Client: The target is a caspase domain-containing protein (peptidase C14) from Rhizoctonia solani, possibly just one domain. The binder is a nanobody.

Target: MTWPDSGGKSMTLKGAVEDRPNAQTFLNNFTPGIRVEPLKNARREEIEAQIRKIQDDPPPLAVVYFQGHGEPGYGDLKYITDDRKEDGTLEGLTNQDMLRMFSKVNTRTTSMVITDFCYSGNLFRLQYCLNLTPDGNGFHWLETTEWKEDNKTGPKYRVASPMLHVAGSLEWQETFETRSRGGYLTNTLAKLQPSSLPTFLYQLRQGVDGHMKDAKTHRTKPLRQDATQVPQIFCSFKLPLDDDGIFTQLYPAIDEHVLSES

Starting binder: QVQLQESGGGLVQAGGSLRLSCAVSGIIFDDYTLYWYRQAPGKQRELVAIIYVLGFKSYADSAKGRFTISRDNTKNTVYLQMDNLKPEDTAVYYCNALSPDDQYWGQGTQVTVSS

Folding the sequences together gives this model.
């Protein structure tokens, strides 16, 4: 996905050209035969319409892949869409917009949502995060701060359906890309094979870290030495961590349906 | 008219067990994710357990290993089996049903655990 030019200022994601083939490779490896409906330069209404299709004709599994830009604190936008104000000001989806849209996903659909954009974090405020154990030798599920806080305050929107969320970064982190590789999260995902969830997250982090290290040694335009990107996994429930068939656990006997990036 | 009616609360000594039930009418029960919440005096409401339509379950850390949520779609009832009860489990327990379009709460049932 790319950001289009607006009003005499240009905001072009050079890596976006590579992201579509990489996302398709990931989906082919992890959900072979799944139908993909891409949305390029999607407006809010187009994204909402796709989510409404999931509500109206619910598949057993929906995979939703967001690629693009996030912009924290710029009018509270989390994901930049193709919408523009009359003066060319960027528009998009806030955290609450994303929560509201996914709160409408049917309870009989399991969703896997991948957010390859800056500052995504635990966007859907899911109960569990997959964390390294204190000794660094494994992973375990920990209850998230967002979930604990929401149970105290009663959030306006909550996702009622089961969800697995692969976030490209922590809430305060950017995601990164290069022209030749596309987004580092999406590029790495294209190289992975199905595995247990801990192995998947470990390999995802190692691949993204490798891209970061290469970018920091670039001869002409090195990436900032203090830049970091740490992919995260959140889930509504505790998936078994010793099971190599994590995607089977999501939909063990039901037809697959997939929505791709917007 | 939608009704969520909790039952099975009461007074029990520490280490004991209770089974809460929430009978639900007026909705298509099978389409809802079911929750148990609790609220102790002077505290905010907190989540205890969740059971999703597809059968996945989640528990608050405070309930892990002691409480079990289950549902019986033929009786339109969600249950909370509470074992090895502690005085800090004393609270009003509420059931809650959630779908994309609707959310409903029960009136609550008192659980009191004496030391």
């Amino acid at each position: 996905m790319t950001w289009p030019d607006s009003g005499g200022k240009s905001m072009t994601l050079k890596g976006a050209v590579e992201d579509r083939p990489n996302a398709q490779t990931f989906l082919n490896n992890f959900t072979p035969g799944i139908r993909v409906e891409p949305l390029k330069n999607a407006r809010r209404e187009e994204i909402e319409a796709q989510i409404r299709k999931i509500q109206d004709d619910p598949p057993p599994l929906a995979v939703v892949y967001f690629q693009g830009h996030g912009e924290p604190g710029y009018g509270d936008l989390k994901y930049i869409t193709d919408d523009r104000k009359e003066d060319g000001t960027l528009e998009g989806l806030t955290n609450q917009d994303m929560l509201r849209m996914f709160s409408k996903v049917n309870t009989r659909t399991t969703s896997m949502v991948i957010t390859d954009f800056c500052y995504s974090g635990n966007l859907f405020r899911l109960q569990y995060c997959l964390n390294l154990t204190p000794d660094g030798n494994g992973f375990h599920w920990l209850e998230t701060t967002e979930w604990k806080e929401d149970n105290k305050t009663g959030p306006k929107y909550r996702v009622a359906s089961p969800m697995l969320h692969v976030a490209g970064s922590l809430e305060w982190q950017e995601t990164f890309e290069t022209r030749s590789r596309g987004g580092y999260l999406t590029n790495t995902l294209a190289k992975l094979q199905p595995s247990s969830l801990p192995t998947f997250l470990y390999q995802l982090r190692q691949g993204v870290d490798g891209h970061m290290k290469d970018a920091k040694t670039h001869r002409t335009k090195p990436l900032r030495q203090d830049a970091t990107q740490v992919p995260q996994i959140f889930c509504s429930f505790k998936l078994p961590l010793d099971d190599d068939g994590i995607f089977t656990q999501l939909y063990p006997a039901i037809d697959e349906h997939v929505l791709s990036e917007s | 008219q939608v009704q969520l009616q909790e039952s099975g609360g009461g007074l029990v000594q520490a280490g004991g067990s209770l089974r809460l039930s929430c009978a639900v009418s007026g909705i298509i029960f099978d389409d809802y994710t079911l929750y148990w919440y609790r609220q102790a005096p002077g505290k905010q409401r907190e989540l205890v357990a969740i059971i999703y339509v597809l059968g996945f379950k989640s528990y608050a850390d405070s309930a892990k290993g002691r409480f079990t949520i289950s549902r019986d779609n033929t009786k339109n009832t969600v249950y909370l089996q509470m074992d090895n009860l502690k005085p800090e489990d004393t609270a009003v327990y509420y059931c809650n049903a959630l779908s994309p379009d609707d959310q409903y709460w029960g009136q609550g049932t008192q659980v009191t655990v004496s030391s």

Where is the site?

Consultant: It spans mostly loops, around target Lys104 to Arg108, Arg158 to Pro162 and Ser236 to Lys238, plus a helix bearing Trp147. Numbering is sequential along each chain, not an antibody scheme. All structures and outcomes here are computed, not measured. Each trial alters the reference, the best binder so far.

Client: Would I50V with L98Y mature affinity?

Consultant: No, predicted affinity erodes. Binder Ile50 in CDR2 rests on target Trp147, and Leu98 in CDR3 on target Ala160. The variant has no reliable pose, so neither change can be singled out.

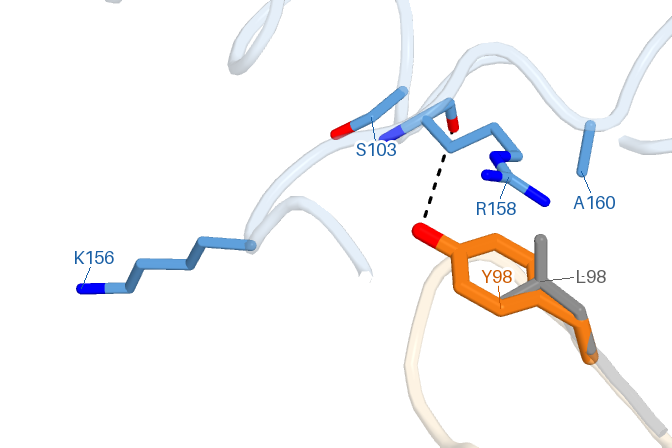
L98Y near target Arg158 and Ala160, with the old side chain gray, the new orange and target residues blue. Here and below, any dashes link polar atoms that lie close in one sampled model; only those that persist from model to model count as bonds in the text.

Client: Does Y52F with S99N compromise binding?

Consultant: Yes, the prediction is worse. In CDR2, Phe52 keeps tyrosine's packing on target Ala160, Ser161, Pro162 and Ser236, while CDR3 position 99 still only grazes the target. These contacts don't explain the decline.

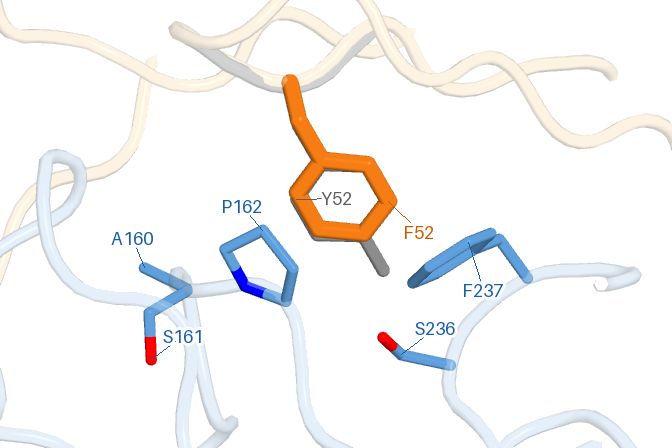
Y52F beside target Ala160, Ser161, Pro162 and Ser236.

Client: Do S58D and Q103E together do anything to binding?

Consultant: Yes, they greatly weaken predicted binding. Binder Ser58 in CDR2 only brushes the target, and Gln103 in CDR3 has no stable partner. With both acidic, no dependable pose emerges to show why.

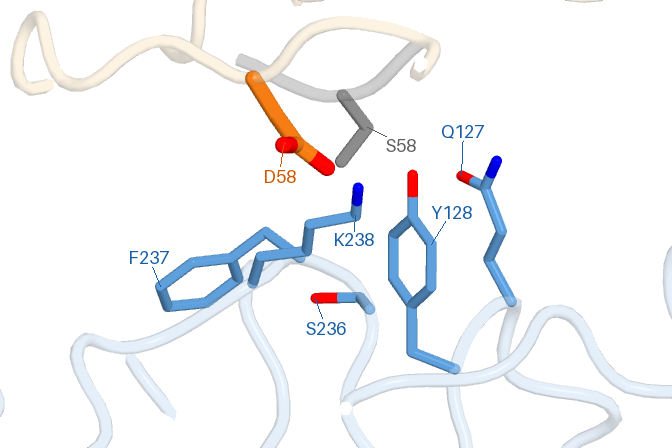
S58D near target Tyr128, Phe237 and Lys238.

Client: Rate Y52F with S58D.

Consultant: Beneficial, by prediction, and this becomes the reference. Phe52 trades target Ala160 and Ser236 for Phe237. Asp58 packs on target Phe237 and Lys238 and hydrogen-bonds to the latter's backbone. Binder Tyr59 switches its backbone bond from target Tyr128 to Lys238, and binder Asp101 gains a salt bridge with target Lys104. Both changes have appeared in losing pairs, so context seems to matter.

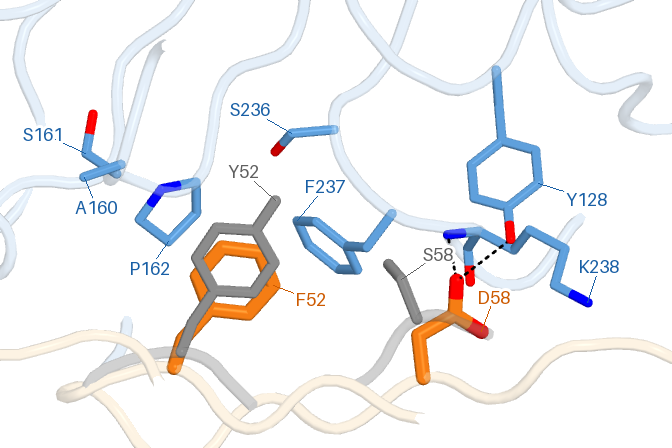
Y52F and S58D near target Pro162, Phe237 and Lys238.

Client: Suppose someone swaps in T33V and L98F. An upgrade?

Consultant: No, a large predicted downgrade, without a settled pose. Binder Thr33 in CDR1 hydrogen-bonds to target Ala160's backbone, which valine's side chain cannot do. Phenylalanine may also crowd Leu98's place against target Arg158 and Ala160.

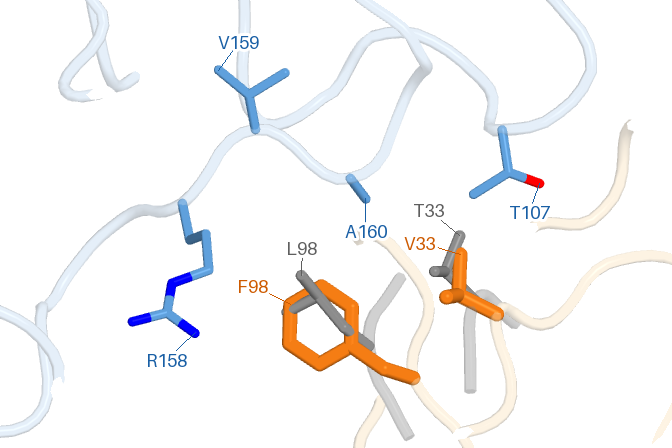
L98F and T33V around target Arg158 and Ala160.

Client: Would V53Q with L98S count as affinity-maturing?

Consultant: No, computed affinity falls sharply and the pose is uncertain. Binder Val53 in CDR2 lies against target Thr107 and Arg108. It and Leu98 both turn polar, possibly sacrificing nonpolar packing.

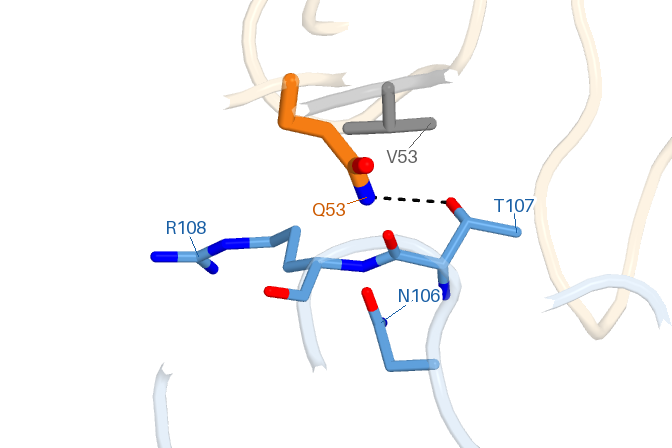
V53Q beside target Thr107 and Arg108.

Client: Do F52L and L98F compromise binding relative to the reference?

Consultant: Yes, severely in the prediction, leaving no trustworthy pose. Leucine may not replace Phe52's flat ring against target Ser161, Pro162 and Phe237, but L98F is again a suspect.

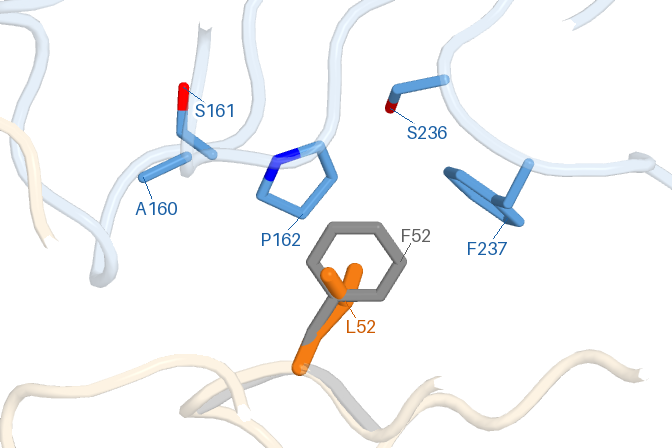
F52L laid onto the earlier design's pose, near target Pro162 and Phe237.

Client: Does Q103E alone do anything?

Consultant: Yes, it strengthens predicted binding and joins the reference. Binder Gln103 skims target Pro155, whereas glutamate forms a salt bridge with target Arg158, a plausible source of the gain. Binder Asp58 also pairs with target Lys238.

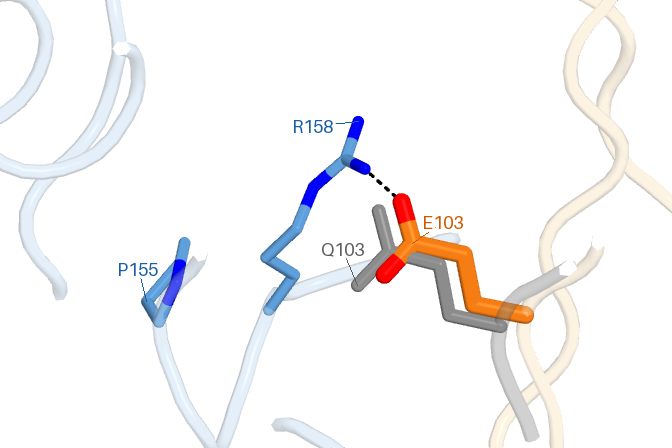
Q103E near target Pro155 and Arg158.

Client: How would you rate D31A with P100D?

Consultant: Very harmful, the prediction says. In CDR1, Ala31 keeps the backbone bond to target Thr107 but loses the salt bridge with target Arg108. In CDR3, Asp100 retains proline's contact with target Lys104 and adds Asn106. The lost charge pair or a looser loop could be responsible.

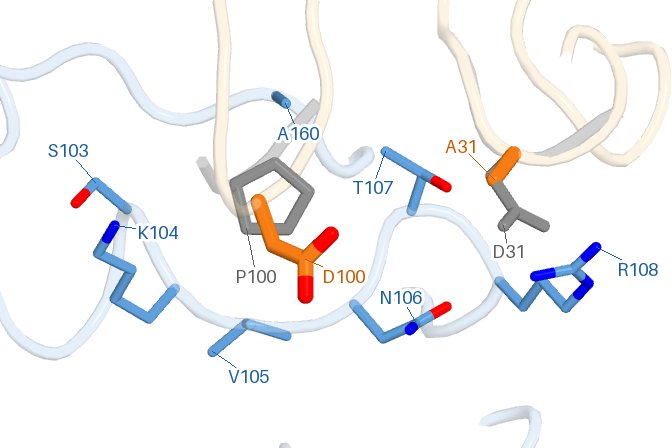
P100D and D31A near target Lys104, Thr107 and Arg108.

Client: Would swapping in L54P and D58S be an upgrade?

Consultant: No, a predicted downgrade, with a shifted pose. CDR2 position 54 leaves target Arg108, Thr109 and Thr110 for Pro162 and Pro252. Ser58 hydrogen-bonds to target Gln127 and Tyr128 instead of Lys238, and binder Asp101 loses its salt bridge.

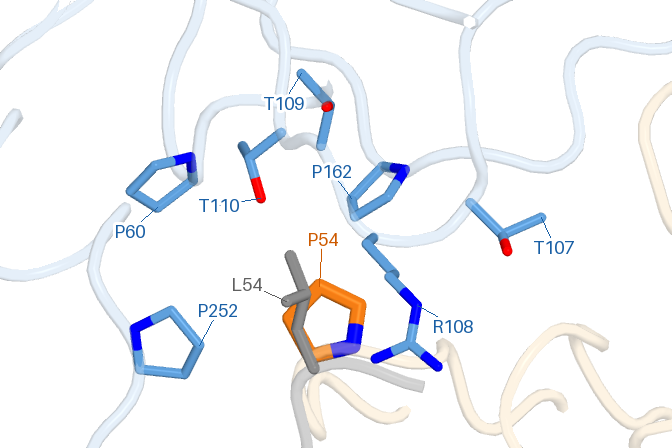
L54P among target Arg108, Thr110, Pro162 and Pro252.

Client: Are Y35G and L54P together affinity-maturing?

Consultant: Yes, modelled affinity matures, and both carry forward. Binder Tyr35 in CDR1 hardly reaches target Arg158 and Val159, and glycine makes no lasting contact. Pro54 again meets target Pro162 and Pro252, while binder Phe56 gains target Thr110. Rigid, nonpolar proline may suit that patch, though the credit can't be divided.

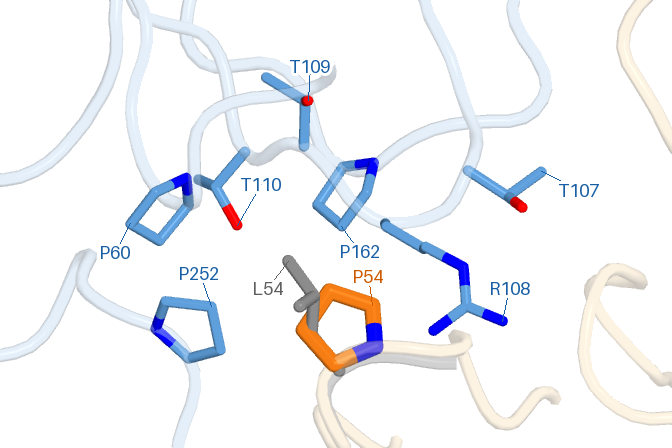
L54P near target Thr110, Pro162 and Pro252.

Client: Does F52V with D101E compromise binding?

Consultant: Yes, heavily, as modelled, and no clear pose remains. Valine removes Phe52's ring from the target's Pro162 and Phe237 patch, while glutamate lengthens the CDR3 side chain paired with target Lys104. Either could spoil the fit.

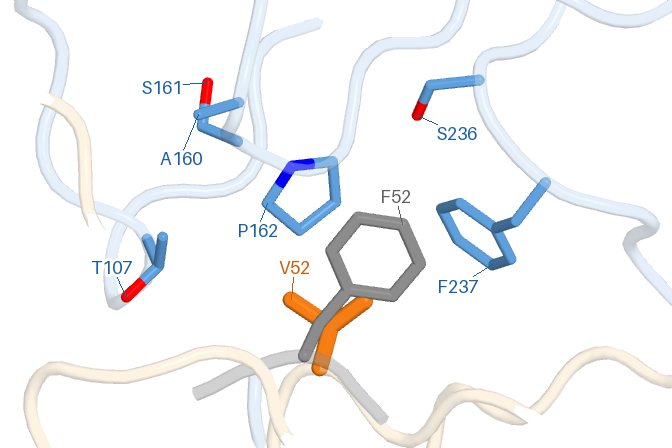
F52V near target Pro162, Ser236 and Phe237.

Client: Does D58S with S99N affect binding at all?

Consultant: Yes, predicted binding is much weaker. Ser58 again gives up target Lys238 for Tyr128, while Asn99 remains as marginal as serine. Binder Arg45 loses its bonds to target Asn151, and Asp101 its salt bridge. This hints that Asp58 steadies the wider interface, though S99N also features in an earlier loss.

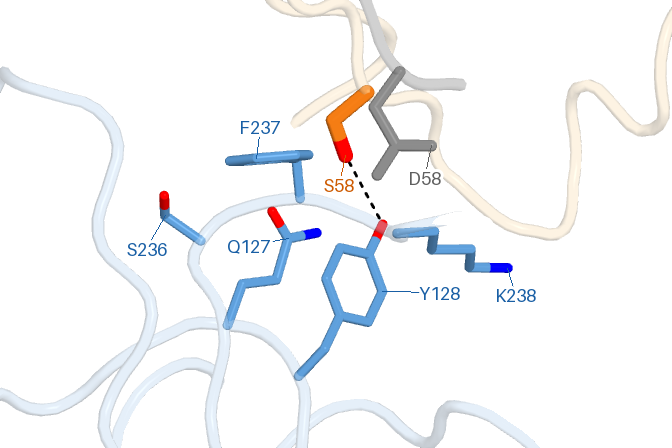
D58S near target Tyr128, Phe237 and Lys238.

Client: Rate F56L.

Consultant: Neutral, most likely, with predicted binding about level, so the reference stays. In CDR2, leucine keeps Phe56's contacts with target Pro162 and Phe237 but drops Thr110 and Leu250. The ring appears dispensable here.

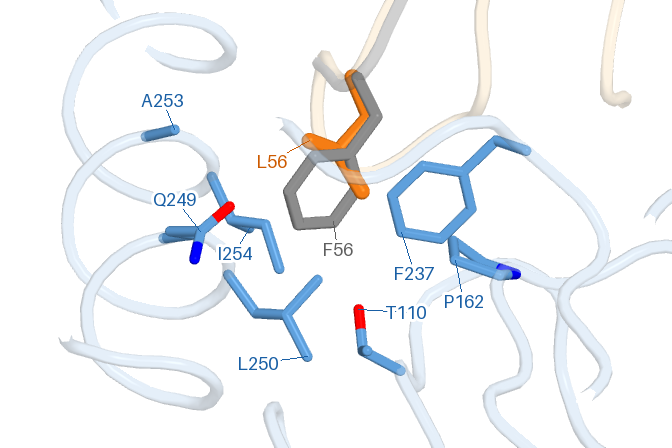
F56L among target Thr110, Pro162, Phe237 and Leu250.

Client: Suppose P54R and D101S go in. Is that an upgrade?

Consultant: No, a computed downgrade. Arg54 hydrogen-bonds to target Arg108's backbone and keeps Pro252, but leaves Pro162. Ser101 loses the salt bridge with target Lys104. Both make the binder more positive beside basic target residues, which may hurt.

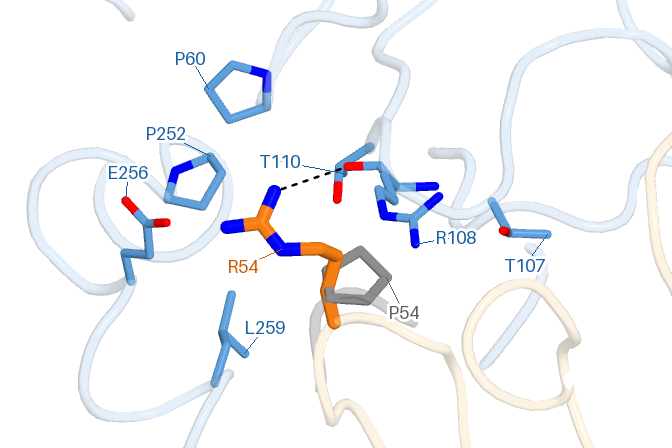
P54R near target Arg108 and Pro252.

Client: Would V53E with K57Y mature affinity?

Consultant: No, predicted affinity erodes badly, with no convincing pose. Binder Lys57 in CDR2 has no regular target partner. Glutamate might seem suited to target Arg108, but it replaces Val53's compact packing there, a possible cost.

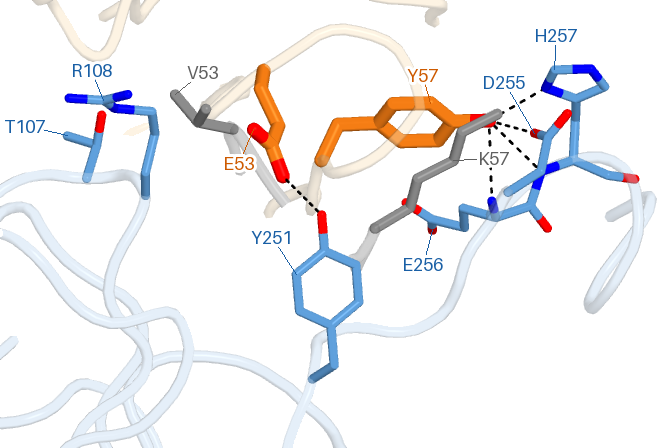
V53E and K57Y with target Thr107, Arg108 and Tyr251.

Client: Which design is best overall?

Consultant: The one carrying Y35G, Y52F, L54P, S58D and Q103E. Its predicted binding is far better than the start's, with a confidently modelled interface.

Final binder: QVQLQESGGGLVQAGGSLRLSCAVSGIIFDDYTLGWYRQAPGKQRELVAIIFVPGFKDYADSAKGRFTISRDNTKNTVYLQMDNLKPEDTAVYYCNALSPDDEYWGQGTQVTVSS

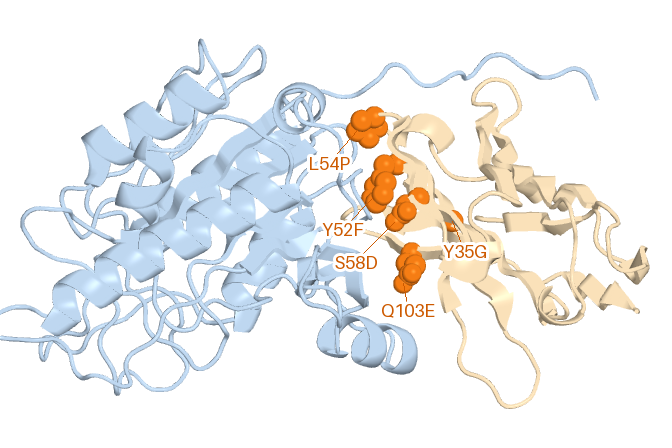
The final complex, target pale blue and binder pale orange, with side chains that differ from the start as orange spheres.

Client: So what does this target want?

Consultant: The predictions favor acidic side chains facing its basic ones: binder Asp31 at target Arg108, Asp101 at Lys104, Glu103 at Arg158, and Asp58 with Asp61 at Lys238. They also favor nonpolar CDR2 packing around target Pro162, with an aromatic ring at binder position 52, proline at 54, and phenylalanine or leucine at 56. Binder Thr33's hydroxyl and Leu98 hold target Ala160, while Val53 covers target Thr107 and Arg108.

They disfavor removing those acids, shrinking Phe52 to an aliphatic residue, making Val53 polar, or giving position 98 an aromatic or serine. Those warnings come from paired changes, so individual blame is uncertain. Only Q103E shows a predicted gain by itself, and only with Phe52 and Asp58 already in place.